The target is an RNA-binding protein from Actinomycetota.

Target sequence: MTRRRAPRPAAEAFRVARDRVAPKTGLAAVQAAWSEALGERLAAVAKPVSERAGTLTVECVDGVWAQELDLMQEQLLGRLREELGERAPQALKFRVGRGA

Starting minibinder: MSRRERRAAELFRRIKRLLERIMDPSDPDFQRLIRALEAIVSGGGSSEHWEEVFDLGLEIWERDDSEDGTELFRLVMRLFRVFQ

Predicted complex (target, then binder):
Amino acid sequence: MTRRRAPRPAAEAFRVARDRVAPKTGLAAVQAAWSEALGERLAAVAKPVSERAGTLTVECVDGVWAQELDLMQEQLLGRLREELGERAPQALKFRVGRGA
Amino acid sequence: MSRRERRAAELFRRIKRLLERIMDPSDPDFQRLIRALEAIVSGGGSSEHWEEVFDLGLEIWERDDSEDGTELFRLVMRLFRVFQ
Repeated sequence: MTRRRAPRPAAEAFRVARDRVAPKTGLAAVQAAWSEALGERLAAVAKPVSERAGTLTVECVDGVWAQELDLMQEQLLGRLREELGERAPQALKFRVGRGA
Repeated sequence: MSRRERRAAELFRRIKRLLERIMDPSDPDFQRLIRALEAIVSGGGSSEHWEEVFDLGLEIWERDDSEDGTELFRLVMRLFRVFQ
């Protein structure tokens, strides 16, 4: 005895089901914790944009911010660890954002 | 006075001037930040002093709705570079 309704199979119905929001990656968790860990002011000038192999890429509003925040990696990573625990990135990479 | 010491003293003076615009010098957070910076600039600073400066700098910046808080944090980072 089947519990399944017999809906019309259609490529459109399949695409709609596939378009459901997938679970966020570790990047999304870091993005959500970014302001909590570092404050809204810092988040306004620097934002995480990608993560690969434990390294989080952070885009900054200009090169001075990118250079200076890079020097403070240990402090930034420490606050991220407090917020995220084992999900925190192991390293940060800083670069200038597209509009810089 | 060495070149590093002159630059550190100049940055410290600018930081203190900004702090005076942000908060009352009698504020415990003002006094804690200044003491930690004095230890760093005098050559007696430790990693604990830098952790305190960084944490206080972020907290002050978050509480301050002006560009002075942003500049304060940037000057702290520049001072850190002098000692790298």

All structures and outcomes here are computed, not measured, with each effect coming from a comparison of predicted interfaces.

## Trial 1: R32E, R81K

For R32E and R81K, the model expects binding to hold, so the starting design remains the parent. Binder position 32 has no steady target contact with either charge. Lys81, another long, flexible side chain, rests on the target's Leu71 as arginine does.

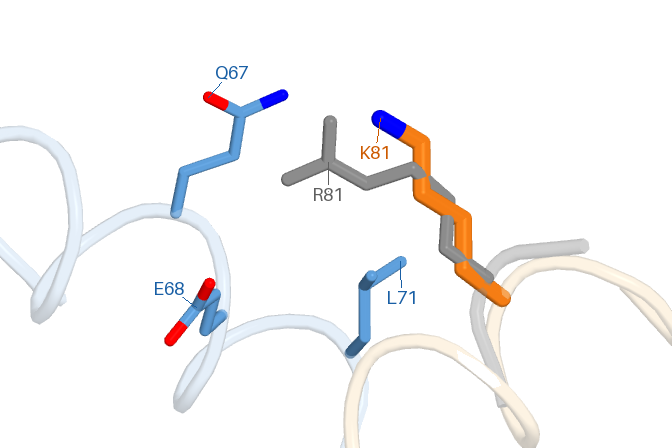
R81K near target Gln67, Glu68 and Leu71, with the old side chain gray, the new one orange and target residues blue. Throughout, dashed lines are the polar contacts of just the one model drawn; only those that persist from model to model count as bonds in the text.

## Trial 2: E62D, D65L

E62D and D65L leave predicted binding about level, and the parent stays. The shorter Asp62 keeps the hydrogen bonds to the backbone of target Glu40 and Arg41. Leu65 gives up a salt bridge to Arg41, while binder Thr70 gains a hydrogen bond to it, perhaps compensating.

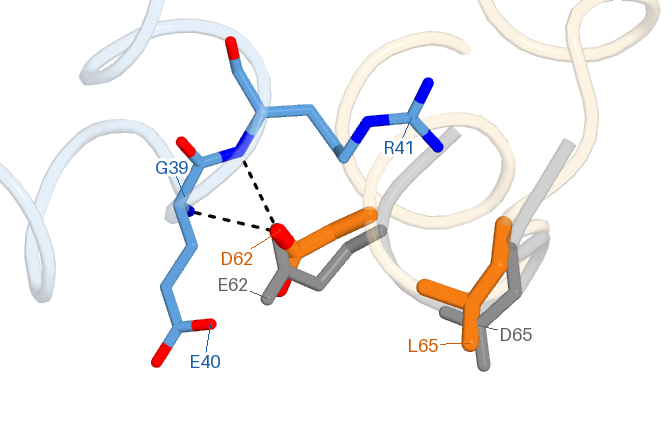
E62D and D65L beside target Gly39, Glu40 and Arg41.

## Trial 3: E62K, D64K, M77W

Set against the parent, the E62K, D64K, M77W variant is predicted to bind far worse. The model cannot place it reliably. Lysines replace acids near the target's positive Arg41, and a bulky tryptophan replaces the methionine nestled among target Trp65, Glu68, Leu69 and Met72. Repulsion or crowding could be responsible.

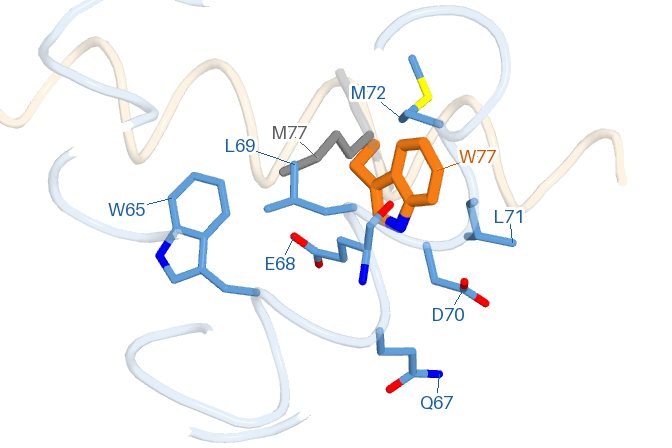
M77W overlaid on the parent's pose, near target Trp65, Glu68, Leu69 and Met72.

## Trial 4: R78H, R81S

With R78H and R81S, modelled binding holds steady, and neither is kept. His78 trades a salt bridge to target Glu68 for a hydrogen bond and packing, while Ser81 hardly reaches target Leu71. Neither arginine appears essential.

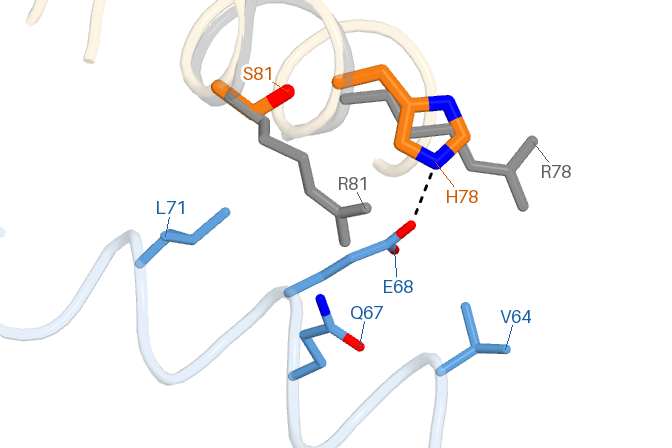
R78H and R81S near target Val64, Glu68 and Leu71.

## Trial 5: F54I, E62L, F73K

Should F54I, E62L and F73K be made, predicted recognition deteriorates sharply. No dependable pose emerges. In the parent, Phe54 lies against target Met72, Gln75, Leu76 and Arg79, and Phe73 against Trp65. Losing both rings probably undermines the hydrophobic contact, though Leu62 also removes an acid suited to backbone hydrogen bonding.

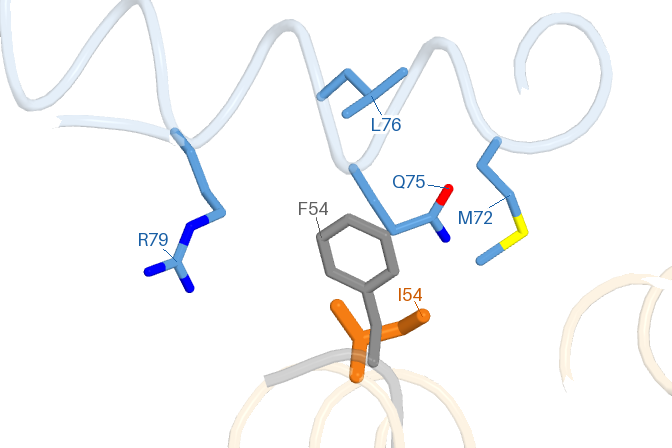
F54I overlaid on the parent's pose, with target Met72, Gln75, Leu76 and Arg79.

## Trial 6: D55N, D65G

Predicted binding for D55N with D65G is stronger, and this variant becomes the parent. Asn55 holds target Arg79 by a hydrogen bond instead of a salt bridge, and Gly65 abandons the salt bridge to target Arg41. These contacts do not explain the gain, although glycine may let the binder's loop settle more comfortably.

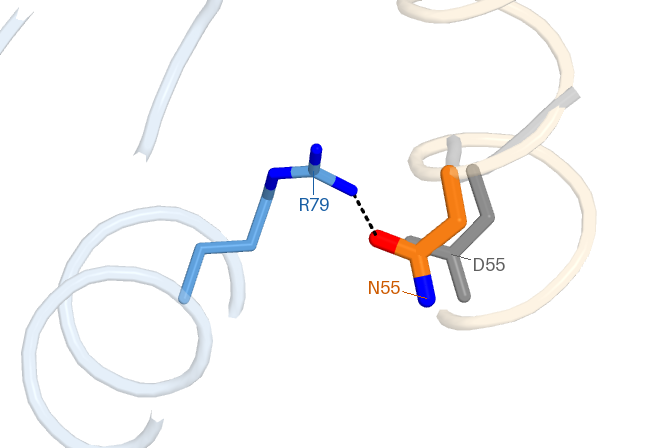
D55N beside target Arg79.

## Trial 7: R74H, R78V, F80Y

For R74H, R78V and F80Y, the model expects binding to fall. His74 stays on target Trp65 and adds a hydrogen bond to Glu68, and Tyr80 keeps the phenylalanine's contacts with Leu71 and Met72. Val78 loses the Glu68 salt bridge and, unlike histidine earlier, offers no polar replacement, which may contribute.

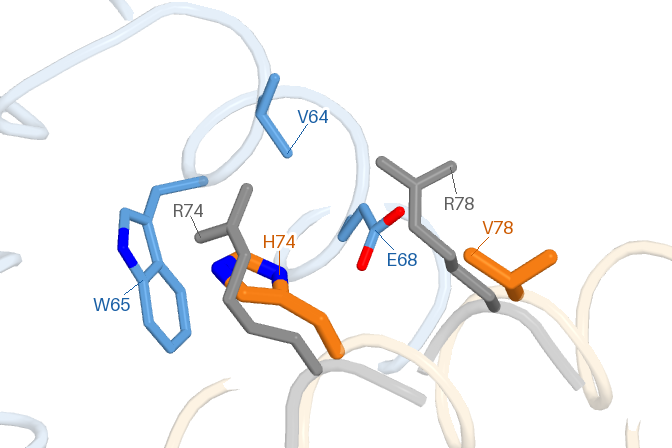
R74H and R78V near target Val64, Trp65 and Glu68.

## Trial 8: F54D, N55Q, R81Q

F54D, N55Q and R81Q bring a large drop in predicted binding. The complex has no well-defined arrangement. Asp54 is the likeliest culprit, since it puts a charge where a ring covered target Met72 and Leu76. The glutamines could also disturb contacts with target Arg79 and Leu71.

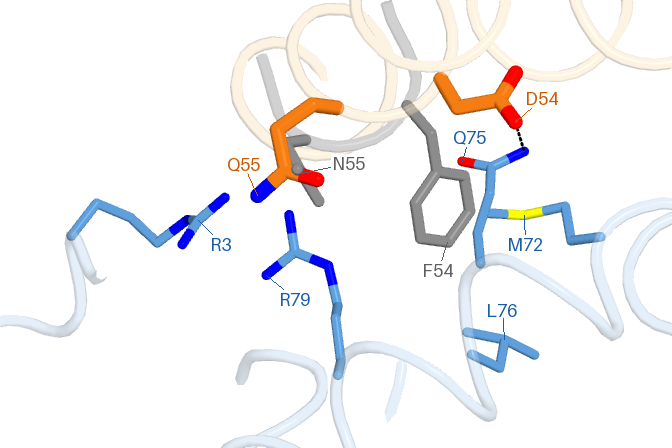
F54D and N55Q near target Met72, Gln75, Leu76 and Arg79.

## Trial 9: L58I, R78L, R81Y

Compared with the parent, the L58I, R78L, R81Y variant is far inferior in modelled binding. Its placement is uncertain. Binder Leu58 sits against target Leu42 and Arg79, where isoleucine's branch close to the backbone may fit poorly. Leu78 also cannot pair with target Glu68, and Tyr81 brings a rigid ring to Leu71.

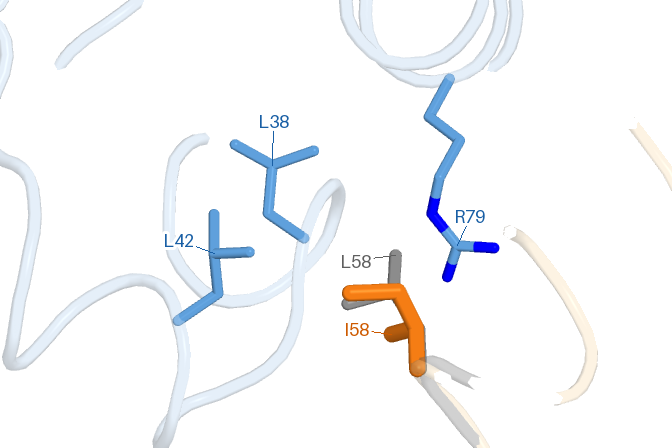
L58I among target Leu38, Leu42 and Arg79.

## Trial 10: W61F, Q84L

With W61F and Q84L, predicted binding weakens. Phe61 preserves the tryptophan's packing on target Arg41, Leu42 and Trp65, plus its backbone hydrogen bond to Arg41. The visible losses are at target Leu71, which Leu84 only grazes and binder Phe80 no longer covers. Neither change can be blamed alone.

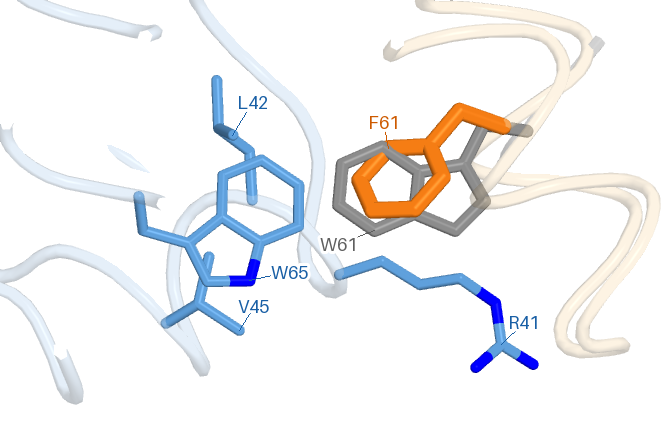
W61F with target Arg41, Leu42, Val45 and Trp65.

## Trial 11: D64A, F73S, Q84V

Should D64A, F73S and Q84V be made, binding is expected to deteriorate greatly. The model finds no convincing pose. Binder Asp64 and Gln84 are peripheral, whereas Phe73 lies against target Leu42 and Trp65. A small, polar serine would plausibly leave that greasy surface unfilled.

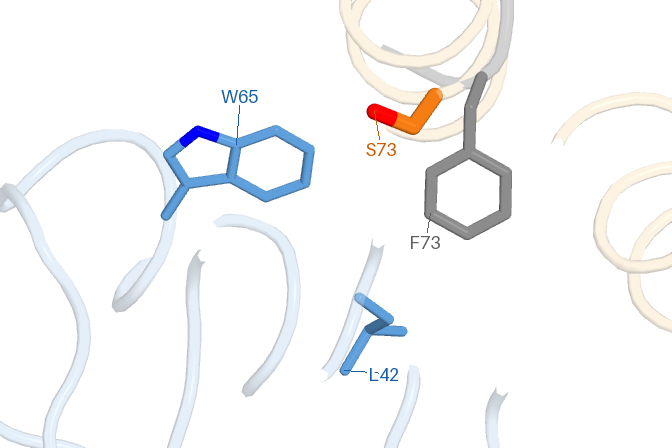
F73S overlaid on the parent's pose, beside target Leu42 and Trp65.

## Trial 12: W61L, T70Y, R74K

Modelled binding for W61L, T70Y and R74K is far below the parent's. No reliable complex is predicted. All three positions border target Trp65. Leu61 removes an aromatic face, Tyr70 adds bulk where threonine scarcely makes contact, and Lys74 lacks arginine's flat tip, so the fit could suffer in several ways.

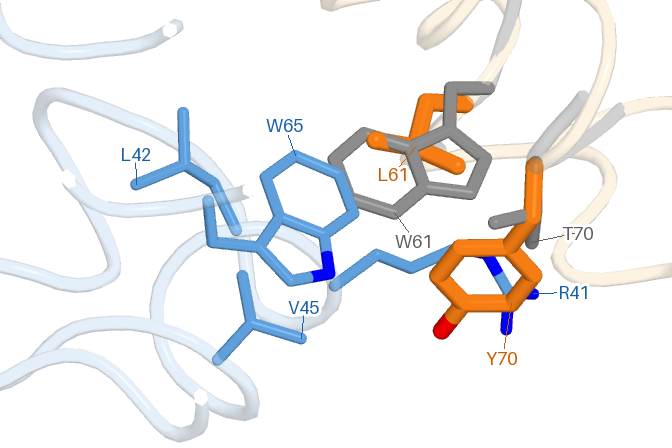
W61L and T70Y overlaid on the parent's pose, near target Arg41, Leu42 and Trp65.

## Trial 13: F73Y, R81Q

For F73Y and R81Q, the model expects binding to fall steeply. It cannot settle on a pose. Since binder position 81 accepted lysine and serine earlier, suspicion falls on Tyr73, whose hydroxyl may find neither room nor a partner beside target Leu42 and Trp65.

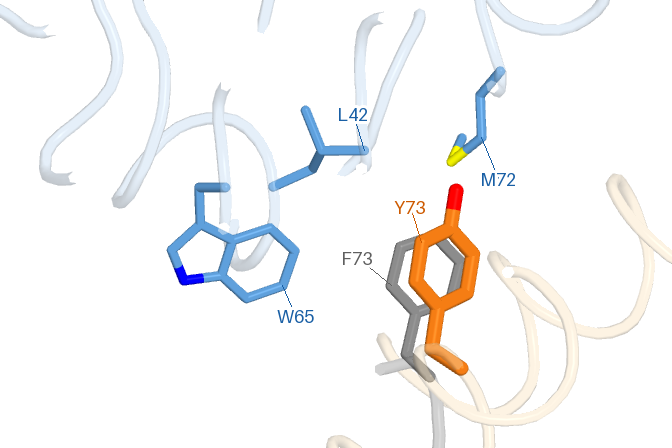
F73Y near target Leu42, Trp65 and Met72.

## Trial 14: S47R, G69S, Q84L

S47R, G69S and Q84L improve predicted binding, and all pass into the new parent. Arg47 brushes the target's oppositely charged Glu74, Ser69 has no steady contact, and Leu84 takes over glutamine's packing on target Leu71. Binder Leu58 gains target Leu38, Phe80 shifts from Leu71 to Gln75, and Phe54 leaves Arg79. The benefit may come from this subtle reseating.

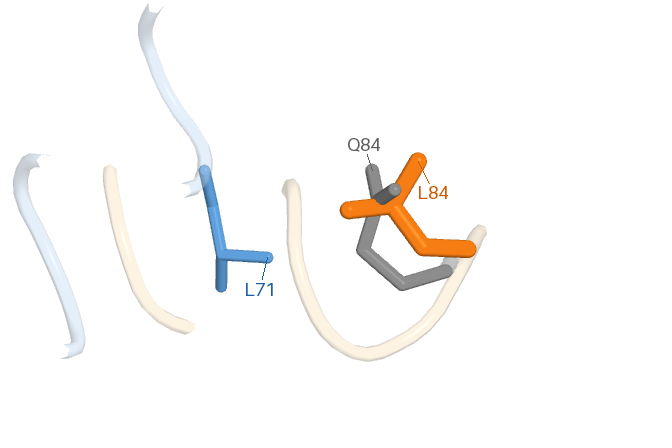
Q84L beside target Leu71.

## Trial 15: N55Y, W61H, R74F

Set against the parent, the N55Y, W61H, R74F variant has far poorer predicted binding. Its position on the target is unresolved. His61 offers a smaller, more polar ring to target Leu42 and Trp65. Phe74 cannot keep the parent's salt bridge to target Glu68, and Tyr55 may disrupt the hydrogen bond to Arg79.

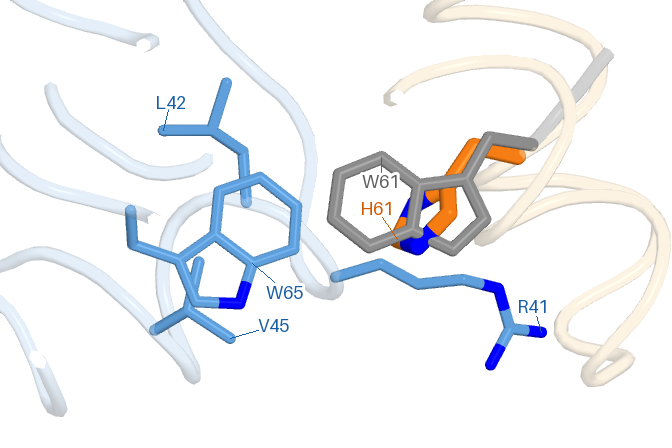
W61H overlaid on the parent's pose, with target Arg41, Leu42, Val45 and Trp65.

## Trial 16: G65E, T70V, M77Y

With G65E, T70V and M77Y, modelled binding weakens drastically. No trustworthy pose remains. As in trial 3, a large ring replaces binder Met77, suggesting that the space between target Trp65 and Met72 suits a slender side chain. Lost loop flexibility at Glu65 or the missing hydroxyl at Val70 could also matter.

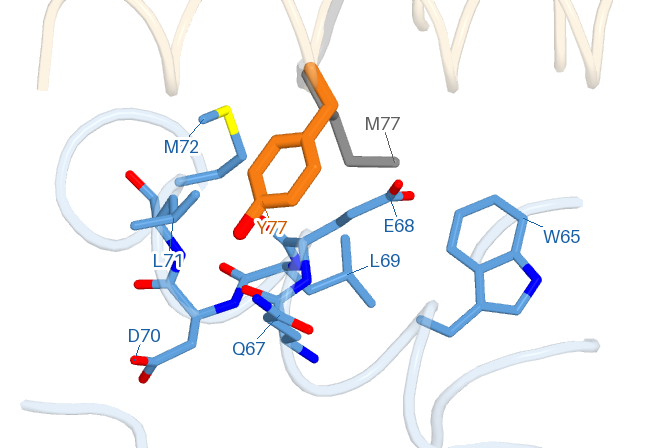
M77Y overlaid on the parent's pose, near target Trp65, Glu68, Leu69 and Met72.

## Trial 17: R47L, F54Y, E62A

Should R47L, F54Y and E62A be made, predicted recognition deteriorates severely. The model cannot position this binder with confidence. Ala62 has no side chain able to hydrogen-bond to the backbone of target Glu40 and Arg41. Tyr54 brings a hydroxyl toward target Met72 and Leu76, and Leu47 removes the charge near Glu74. Their effects cannot be separated.

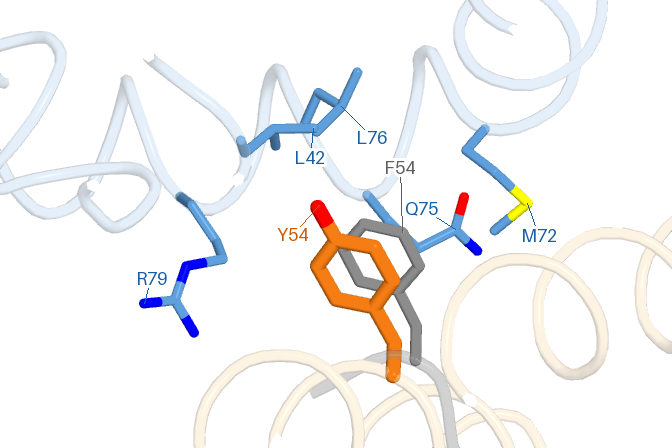
F54Y among target Leu42, Met72, Gln75, Leu76 and Arg79.

## Trial 18: R47Q, W61R, L84E

Predicted binding for R47Q, W61R and L84E is much lower than the parent's. The pose is again uncertain. Arg61 probably does the most harm, replacing an aromatic ring with a positive charge beside target Arg41 and Leu42. Glu84 also puts a charge by target Leu71, while Gln47 removes one near Glu74.

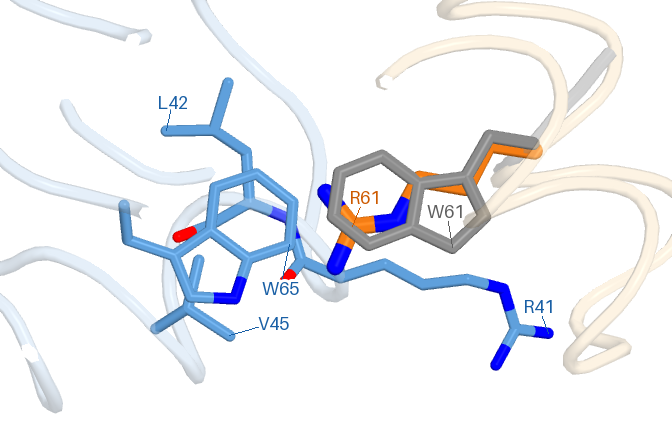
W61R overlaid on the parent's pose, with target Arg41, Leu42, Val45 and Trp65.

## Trial 19: E51S, W61F, E62D

For E51S, W61F and E62D, the model expects binding to rise greatly, and all are kept. Position 51 makes no steady contact before or after, and Phe61 retains the tryptophan's contacts. Asp62 keeps the backbone hydrogen bonds while escaping a close approach to the like-charged target Glu40. Binder Ser69 and Thr70 now hydrogen-bond to target Arg41.

Less repulsion and a better-held Arg41 could explain the gain. Yet W61F and E62D each appeared earlier without improvement, so the credit belongs to the combination on this parent.

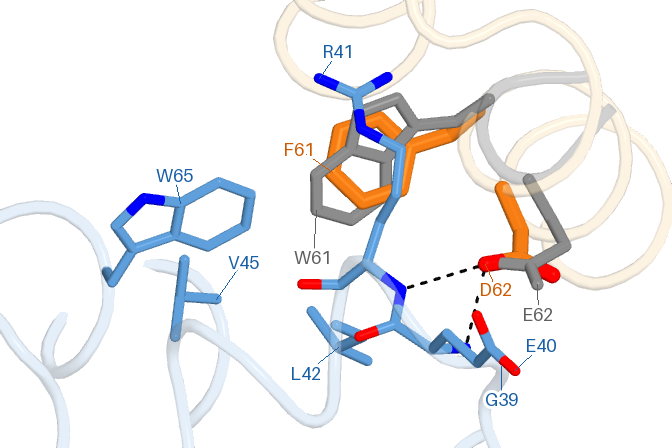
W61F and E62D near target Gly39, Glu40, Arg41, Leu42 and Trp65.

## What the target wants

The best design carries S47R, E51S, D55N, W61F, E62D, D65G, G69S and Q84L, and is predicted to bind far better than the start.

Final sequence: MSRRERRAAELFRRIKRLLERIMDPSDPDFQRLIRALEAIVSGGGSREHWSEVFNLGLEIFDRDGSEDSTELFRLVMRLFRVFL

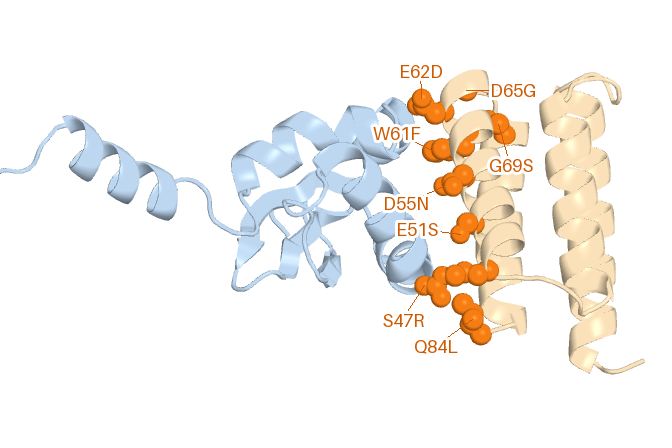
The final complex, with the target pale blue, the binder pale orange and side chains that differ from the start as orange spheres.

The predictions favor a closely fitted hydrophobic center, though every trial combines changes, so individual preferences are inferred. Binder Phe54 covers target Met72 and Leu76, and Leu58 meets Leu38 and Leu42. A phenylalanine or tryptophan at 61, together with Phe73 and the flexible Met77, surrounds target Trp65.

Around that center, they favor polar partners: a short acid at binder position 62 for the backbone of target Glu40 and Arg41, and hydroxyls at 69 and 70 for Arg41. In the final model, binder Asn55 and Glu59 engage target Arg79, while Arg47 and Arg74 pair with Glu74 and Glu68. Position 65 does not need its salt bridge, and 78 and 81 tolerate some polar substitutes.

The changes to avoid, by these predictions, are charged or small residues in the aromatic positions, tyrosine at 54 or 73, large rings at 77, and loss of the acid at 62.